Designing a nanobody against a bacterial nuclear transport factor 2 family protein

The target is a bacterial nuclear transport factor 2 family protein, or possibly one domain of it: MTEPREIATQFFEAFARRDAETMGSLYRDDATFSDPAFPDLDAQGVRDMWSMLLSRSKDLAITFEVLGENGAVVQTRWVARYTFSGTGRKVENIVTSSQTIVGGKIQKQVDAFDFWRWSGQALGLSGKLLGWSGFLRKKVQGVAAKGLATFREKRRQTS

The starting nanobody, numbered sequentially along its chain: EVQLVESGGGTVQPGGSLRLSCEVSGTDLTILALGWDRQAPGKQRELVATISYNGRTAYADSVKGRFAISRDKDKNTVYLEMNNLKPEDTAVYYCDVLSIDEEEADILQSWGQGTQVTVSS

Computed backbone of the complex, before any changes:
């Protein structure tokens, strides 16, 4: 139960069943998170981010495989399949997560995926033209950050 | 909201030329790319050409060397110069835009109503 690999497995099993509450409970309060779209989230930021993504995507499905562990760090390969709402295009995003487990919870998570491949799938050939540019990356990060901020504000207003 | 106004379609003989144009407008709009898609009867819509905000272009293999996409850098207007037209180019051509709605923080793809291009002898 406290083995790093088992914490990672619990996290991705919760993700596969769309259980954002369990995913969020597996983070320490001092956790940090990054990926290409959200480069710098604190613990409450990442909990809210997973809640937002699952609440907004009706067709998001994931599969995963825990690749192994080195000390407290677990690496997992997972695949997200969904429809990108702004374009209606299907996405199959291949992600590698590195999760550092401390005290039976996630202290740090770094997710990596090929941003160029993602932009081509989500945004089409225009995204392929743009996807390796710093301009598109910054715009996607800005849209993501504002979307999360709006989600968090709505939750405060309805609580 | 994004508005797209297309023009320039018509009927032409094989080997002929046409120039399509599309004016794109909207409030709080950041344009990432402009382009043209086409859909022939009974076929799926396919990308024809696209031009990014920084002037990079890409084309479907079937039109390379015959079609040229351009934009007016002072306006949000995109053009498609179609040369050496063939019967297989017959389709409805749709202007498309990939944009960011800055106020709503959305990335959106939008299409026009389409303009018919017919290549027949």
């Amino acid at each position: 139960m406290t083995e790093p690999r088992e914490i990672a497995t619990q996290f991705f099993e919760a993700f596969a069943r769309r259980d954002a509450e369990t995913m969020g409970s597996l983070y320490r309060d001092d956790a940090t998170f990054s990926d290409p779209a959200f480069p710098d989230l604190d613990a409450q930021g990442v909990r809210d981010m997973w809640s937002m993504l699952l609440s907004r995507s009706k067709d998001l499905a994931i599969t995963f495989e825990v690749l192994g562990e080195n000390g407290a760090v677990v690496q997992t390969r997972w695949v997200a399949r969904y429809t990108f709402s702004g374009t209606g295009r299907k996405v199959e995003n291949i992600v590698t997560s590195s999760q550092t487990i401390v005290g039976g919870k996630i202290q740090k998570q770094v997710d990596a995926f090929d941003f160029w491949r993602w932009s081509g799938q989500a945004l089409g050939l225009s995204g392929k033209l743009l996807g390796w540019s710093g301009f598109l990356r910054k715009k996607v990060q800005g849209v993501a950050a504002k979307g999360l901020a709006t989600f968090r504000e709505k939750r405060r207003q309805t609580s | 909201e994004v508005q797209l106004v297309e023009s320039g379609g018509g009927t032409v003989q094989p080997g002929g030329s046409l120039r399509l144009s599309c004016e794109v407008s909207g409030t709080d709009l950041t344009i990432l790319a402009l382009g043209w898609d086409r859909q022939a009867p009974g076929k799926q819509r396919e990308l024809v050409a696209t031009i990014s905000y920084n002037g990079r272009t890409a084309y479907a293999d079937s039109v390379k060397g015959r079609f040229a996409i351009s934009r007016d850098k002072d306006k949000n207007t995109v053009y498609l110069e179609m040369n050496n037209l063939k019967p297989e180019d017959t389709a409805v051509y749709y202007c498309d835009v990939l944009s960011i709605d800055e106020e709503e923080a959305d990335i959106l793809q939008s299409w026009g109503q389409g303009t018919q291009v017919t290549v027949s002898s």

All structures and binding effects here are computed, and however plausible they look, none has been measured.

What happens when the starting nanobody takes Leu32Trp, Tyr53His, Ala58Val and Ile100Leu together? Predicted binding is far weaker, and the start remains the current lead. The original residues, spread over all three CDR loops, touch the target's Leu125, Leu129, Leu130, Phe135 and Lys139. The variant cannot be placed reliably, so no single change can be blamed.

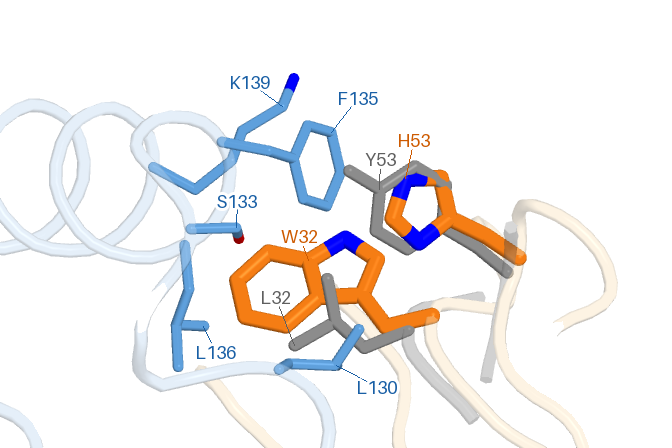
Leu32Trp and Tyr53His near target Leu130, Phe135 and Lys139, with old side chains gray, new ones orange and target residues blue. Only one of the repeated predictions is pictured each time, with dashes for its possible hydrogen bonds; the text counts only contacts that most of the models share.

How does Ser52Thr in CDR2 fare? It is superior by the score and becomes the current lead. Serine rests against the target's Leu130, while threonine also reaches Leu129, and the binder's Arg56 gains contact with target Trp132. The added methyl group probably suits this greasy helical surface.

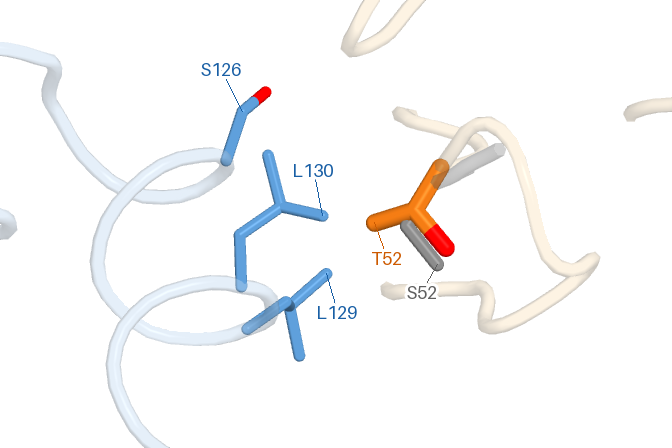
Ser52Thr with target Ser126, Leu129 and Leu130.

What do Glu103Ile and Ala105Leu do in CDR3? Their predicted effect is negative, so neither is kept. Glu103 grazes the target's Lys146, whereas isoleucine finds no stable partner. Leu105 leans on that lysine as alanine does, but the binder's Glu102 loses its backbone hydrogen bond to it, suggesting that the loop shifts.

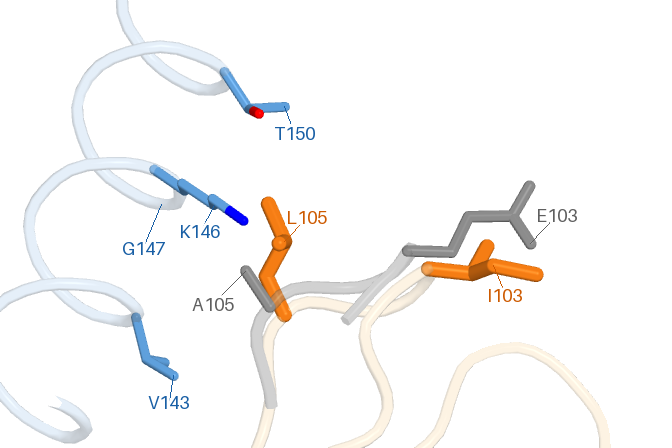
Ala105Leu and Glu103Ile near target Val143, Lys146 and Gly147.

Back in CDR2, what comes of Thr52Ile? Predicted binding is about the same, and threonine stays. Isoleucine keeps the target's Leu129 and Leu130 and adds Ser126, while the salt bridge from binder Glu102 to target Lys139 disappears. Either branched side chain seems to fit.

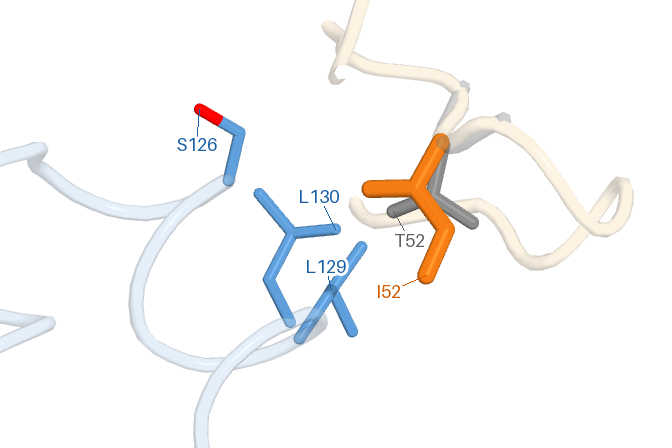
Thr52Ile with target Ser126, Leu129 and Leu130.

How does the pair Arg56Tyr and Ile100Leu compare? It gives a poorer predicted binder and is dropped. In CDR2, tyrosine still meets the target's Leu129 and Trp132 but lacks arginine's hydrogen bond to the Leu129 backbone. In CDR3, leucine covers target Lys139 and Val143 as isoleucine does. The binder's Leu32 also leaves Phe135, and its Glu102 loses the bond to Lys146, so the cost may be spread widely.

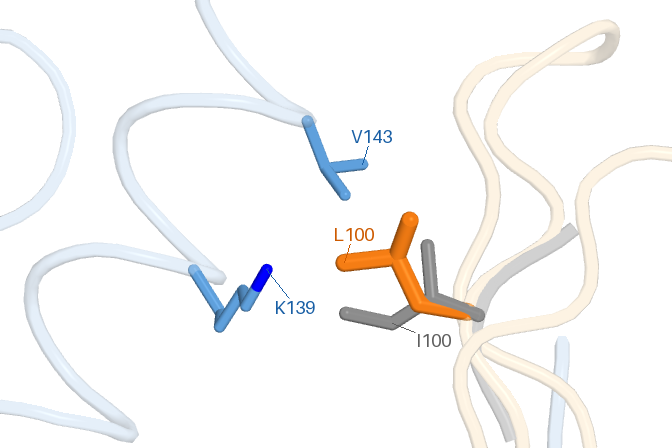
Ile100Leu with target Lys139 and Val143.

What follows from Leu98Ala and Leu108Ile, both in CDR3? This step is far inferior by the score and is discarded. In the current lead, Leu98 lies against the target's Leu123 and Leu108 against its Gly86. The variant has no trustworthy binding pose. Lost hydrophobic bulk at 98 is a plausible cause, though this pair cannot isolate it.

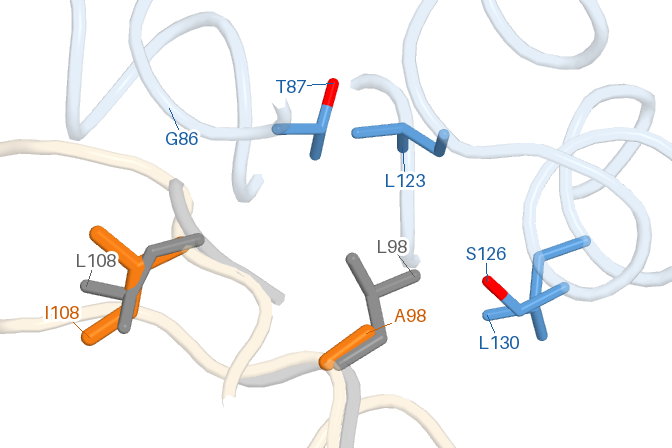
Leu98Ala and Leu108Ile near target Gly86, Thr87 and Leu123.

What about Tyr53Met, Thr57Leu, Leu98Gly and Ala105Lys? The predicted effect is strongly negative, and the current lead stands. The replaced residues touch the target's Leu130 and Phe135, Leu129 (faintly), Leu123 and Lys146, respectively. No dependable complex emerges. Glycine removes the side chain at 98, and the new lysine could be repelled by Lys146, but both explanations are conjecture.

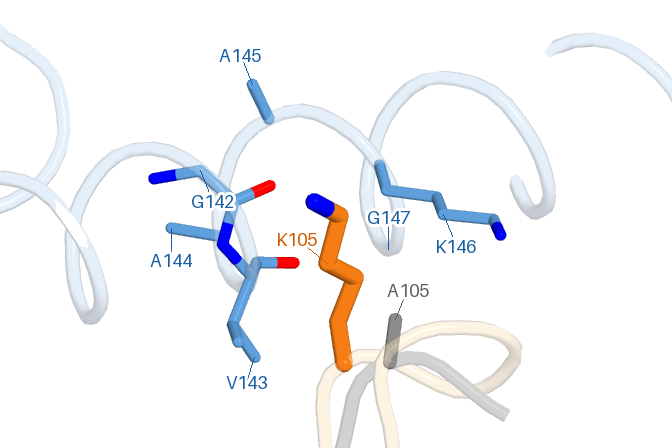
Ala105Lys, laid onto the earlier design's pose, near target Val143, Lys146 and Gly147.

What does Leu98Ser do alone? Predicted binding is much weaker, so leucine stays. The small, polar serine only brushes the target's Leu123 and Ser126. The binder's Ala33 and Ile107 pick up contacts with Ser126 and Leu123, respectively, but its Leu32 loses Phe135. Neighbors apparently cannot replace the hydrophobic packing that leucine supplies.

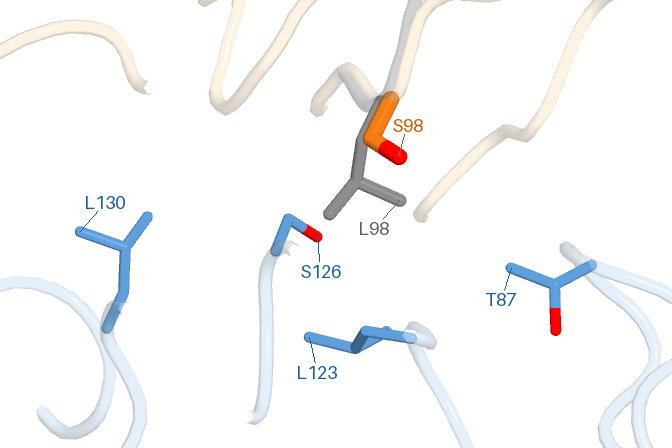
Leu98Ser with target Leu123, Ser126 and Leu130.

How does CDR3 respond to Ala105Gly, Asp106Asn, Ile107Val and Leu108Ile? The result is inferior by the score and is set aside. Firm contacts with the target's Lys146 and Gly86 fade at positions 105 and 108. Asn106 stays peripheral, Val107 retains target Phe84, and the binder's Arg56 trades packing on Trp132 for Leu129. A looser fit may explain the decline.

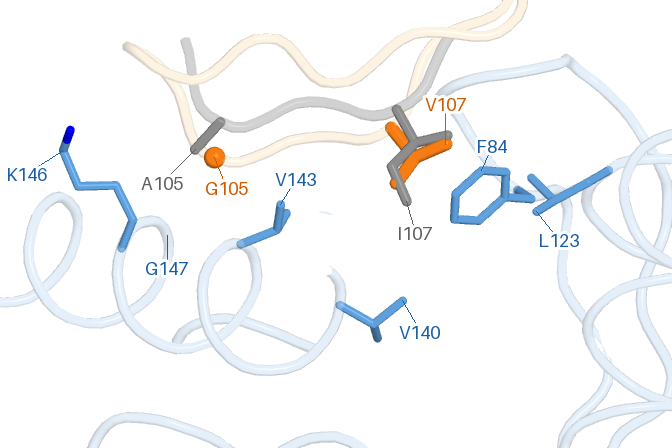
Ile107Val and Ala105Gly near target Phe84, Val143 and Lys146.

Where do Tyr53Ser and Asp106Glu take the design? They make a better predicted binder, which becomes the current lead. Tyrosine sits against the target's Leu130 and Phe135, which serine merely skims. Position 106 remains at the fringe of target Val143, and binder Glu102 loses its salt bridge to Lys139. These contacts do not explain the gain, but the aromatic ring is evidently dispensable here.

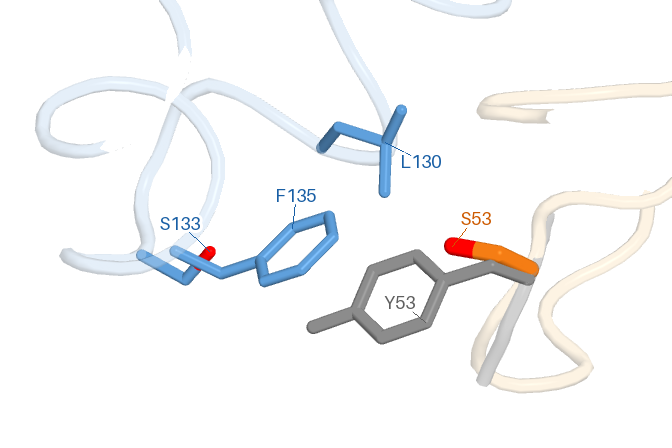
Tyr53Ser with target Leu130, Ser133 and Phe135.

What is the effect of Leu98Phe? It is a far poorer predicted binder, and leucine is retained. Phenylalanine keeps the target's Leu123 and adds Thr87 and Ser126, so more contact does not guarantee a better fit. Since serine also does badly, the site probably needs leucine's size and shape as well as its hydrophobicity.

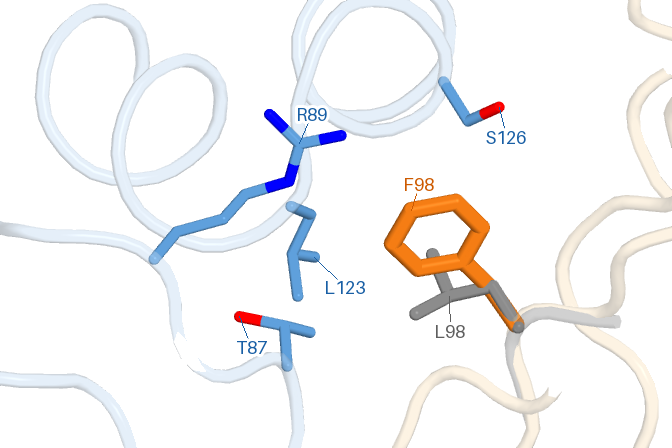
Leu98Phe with target Thr87, Leu123 and Ser126.

What results from Thr30Glu, Asn54Thr, Glu102His and Gln109Arg? Predicted binding is stronger, and all four enter the current lead. In CDR1, Glu30 turns a glancing contact with the target's Lys139 into packing and a salt bridge. Thr54 settles against target Phe135, where asparagine only grazed Leu130, and His102 preserves the backbone hydrogen bond to Lys146. Arg109 keeps the backbone pairing with target Gly86 and gives up packing on Thr87, but adds hydrogen bonds to Ser126 and the Leu123 backbone. The binder's Thr50 also gains packing on Ser126. The new polar links plausibly help, although the credit cannot be divided.

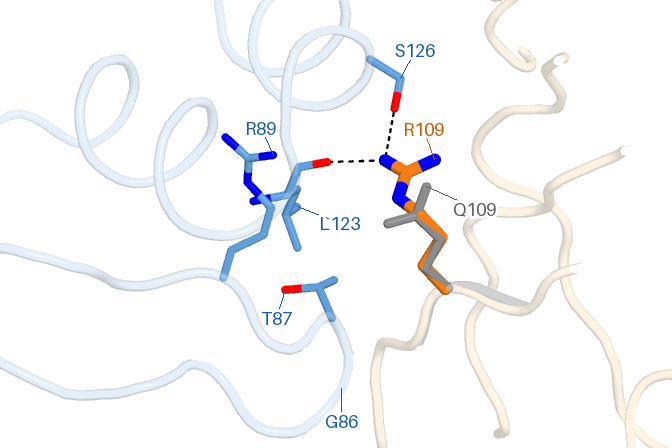
Gln109Arg with target Gly86, Thr87, Leu123 and Ser126.

How does Glu103Met fare? The predicted effect is neutral, and glutamate stays. Both side chains make only slight contact with the target's Lys146, suggesting that the negative charge contributes little here.

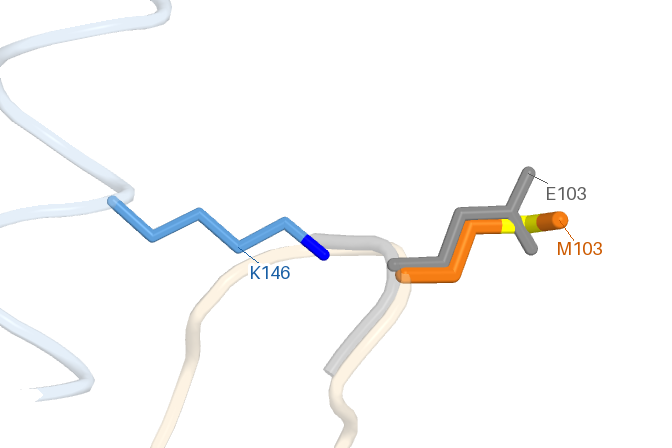
Glu103Met with target Lys146.

What do Arg56Thr and Thr57Val bring to CDR2? The pair is level by the score and is not adopted. Thr56 lies against the target's Leu129 without arginine's hydrogen bond or its contact with Trp132, and Val57 loses a faint touch on Leu129. The binder's Thr50 and Ala58 also lose packing on Ser126 and Leu125. The contacts leave the tie unexplained, but Arg56 appears replaceable.

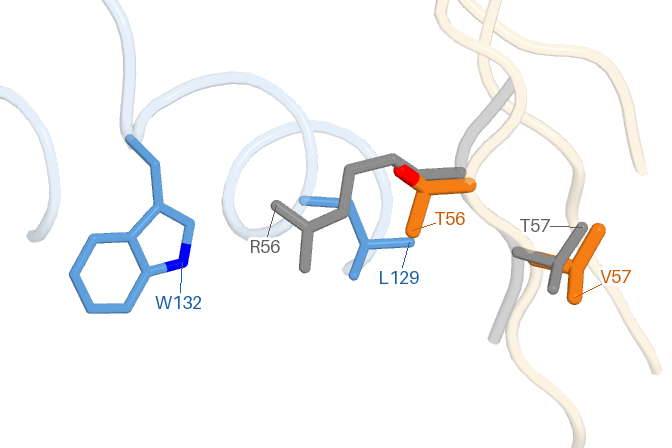
Arg56Thr and Thr57Val with target Leu129 and Trp132.

What happens with Leu32Phe, Thr57Asn, Ile100Pro and Ile107Val? Predicted binding is far weaker, and the current lead holds. Before the changes, Leu32 meets the target's Phe135, Thr57 skims Leu129, Ile100 covers Lys139 and Val143, and Ile107 touches Phe84 and Val143. Afterward the pose is too uncertain to read. Proline might distort CDR3 or phenylalanine crowd Phe135, but neither is tested alone.

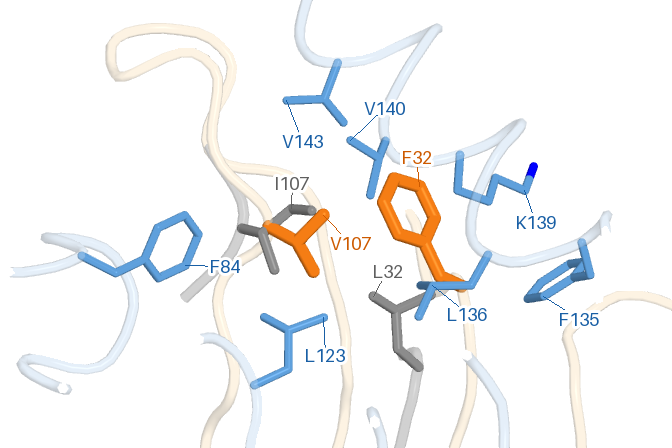
Ile107Val and Leu32Phe near target Phe84, Phe135 and Val143.

The best design overall carries Thr30Glu, Ser52Thr, Tyr53Ser, Asn54Thr, Glu102His, Asp106Glu and Gln109Arg. It is a far better predicted binder than the start, with a confidently modelled interface.

Its sequence is: EVQLVESGGGTVQPGGSLRLSCEVSGTDLEILALGWDRQAPGKQRELVATITSTGRTAYADSVKGRFAISRDKDKNTVYLEMNNLKPEDTAVYYCDVLSIDHEEAEILRSWGQGTQVTVSS

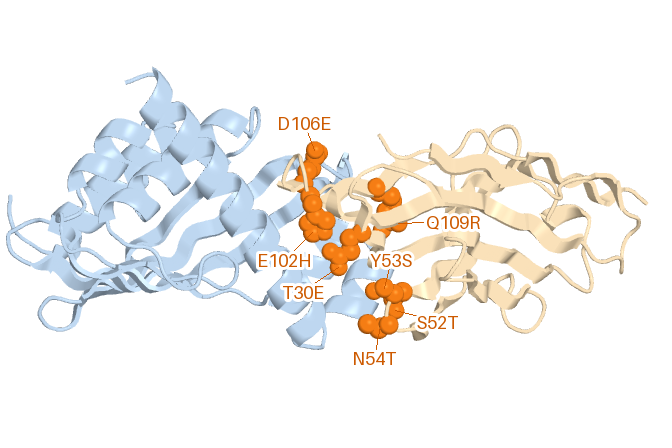
The whole final complex, with the target pale blue, the binder pale orange and side chains that differ from the start as orange spheres.

For this target, the predictions favor closely fitted, medium-sized side chains against its hydrophobic helices. The clearest preference is leucine at binder position 98, facing target Leu123, followed by threonine or isoleucine at 52, facing Leu129 and Leu130. The binder's Leu32 and Thr54 cover Phe135, its framework Leu47 and Ala58 cover Leu125, and its Ile100, Ala105, Ile107 and Leu108 span Lys139, Val143, Lys146, Phe84 and Gly86.

Around that packing, the favored design places a glutamate at 30 opposite target Lys139, an arginine at 109 bonding to Gly86, Leu123 and Ser126, and a backbone hydrogen bond from 102 to Lys146, though these side chains are tested only as a group. Binder positions 53, 56 and 103 show some latitude. The predictions argue against small or aromatic residues at 98 and, less directly, against combinations that replace Leu32, Ile100, Ala105 or Leu108.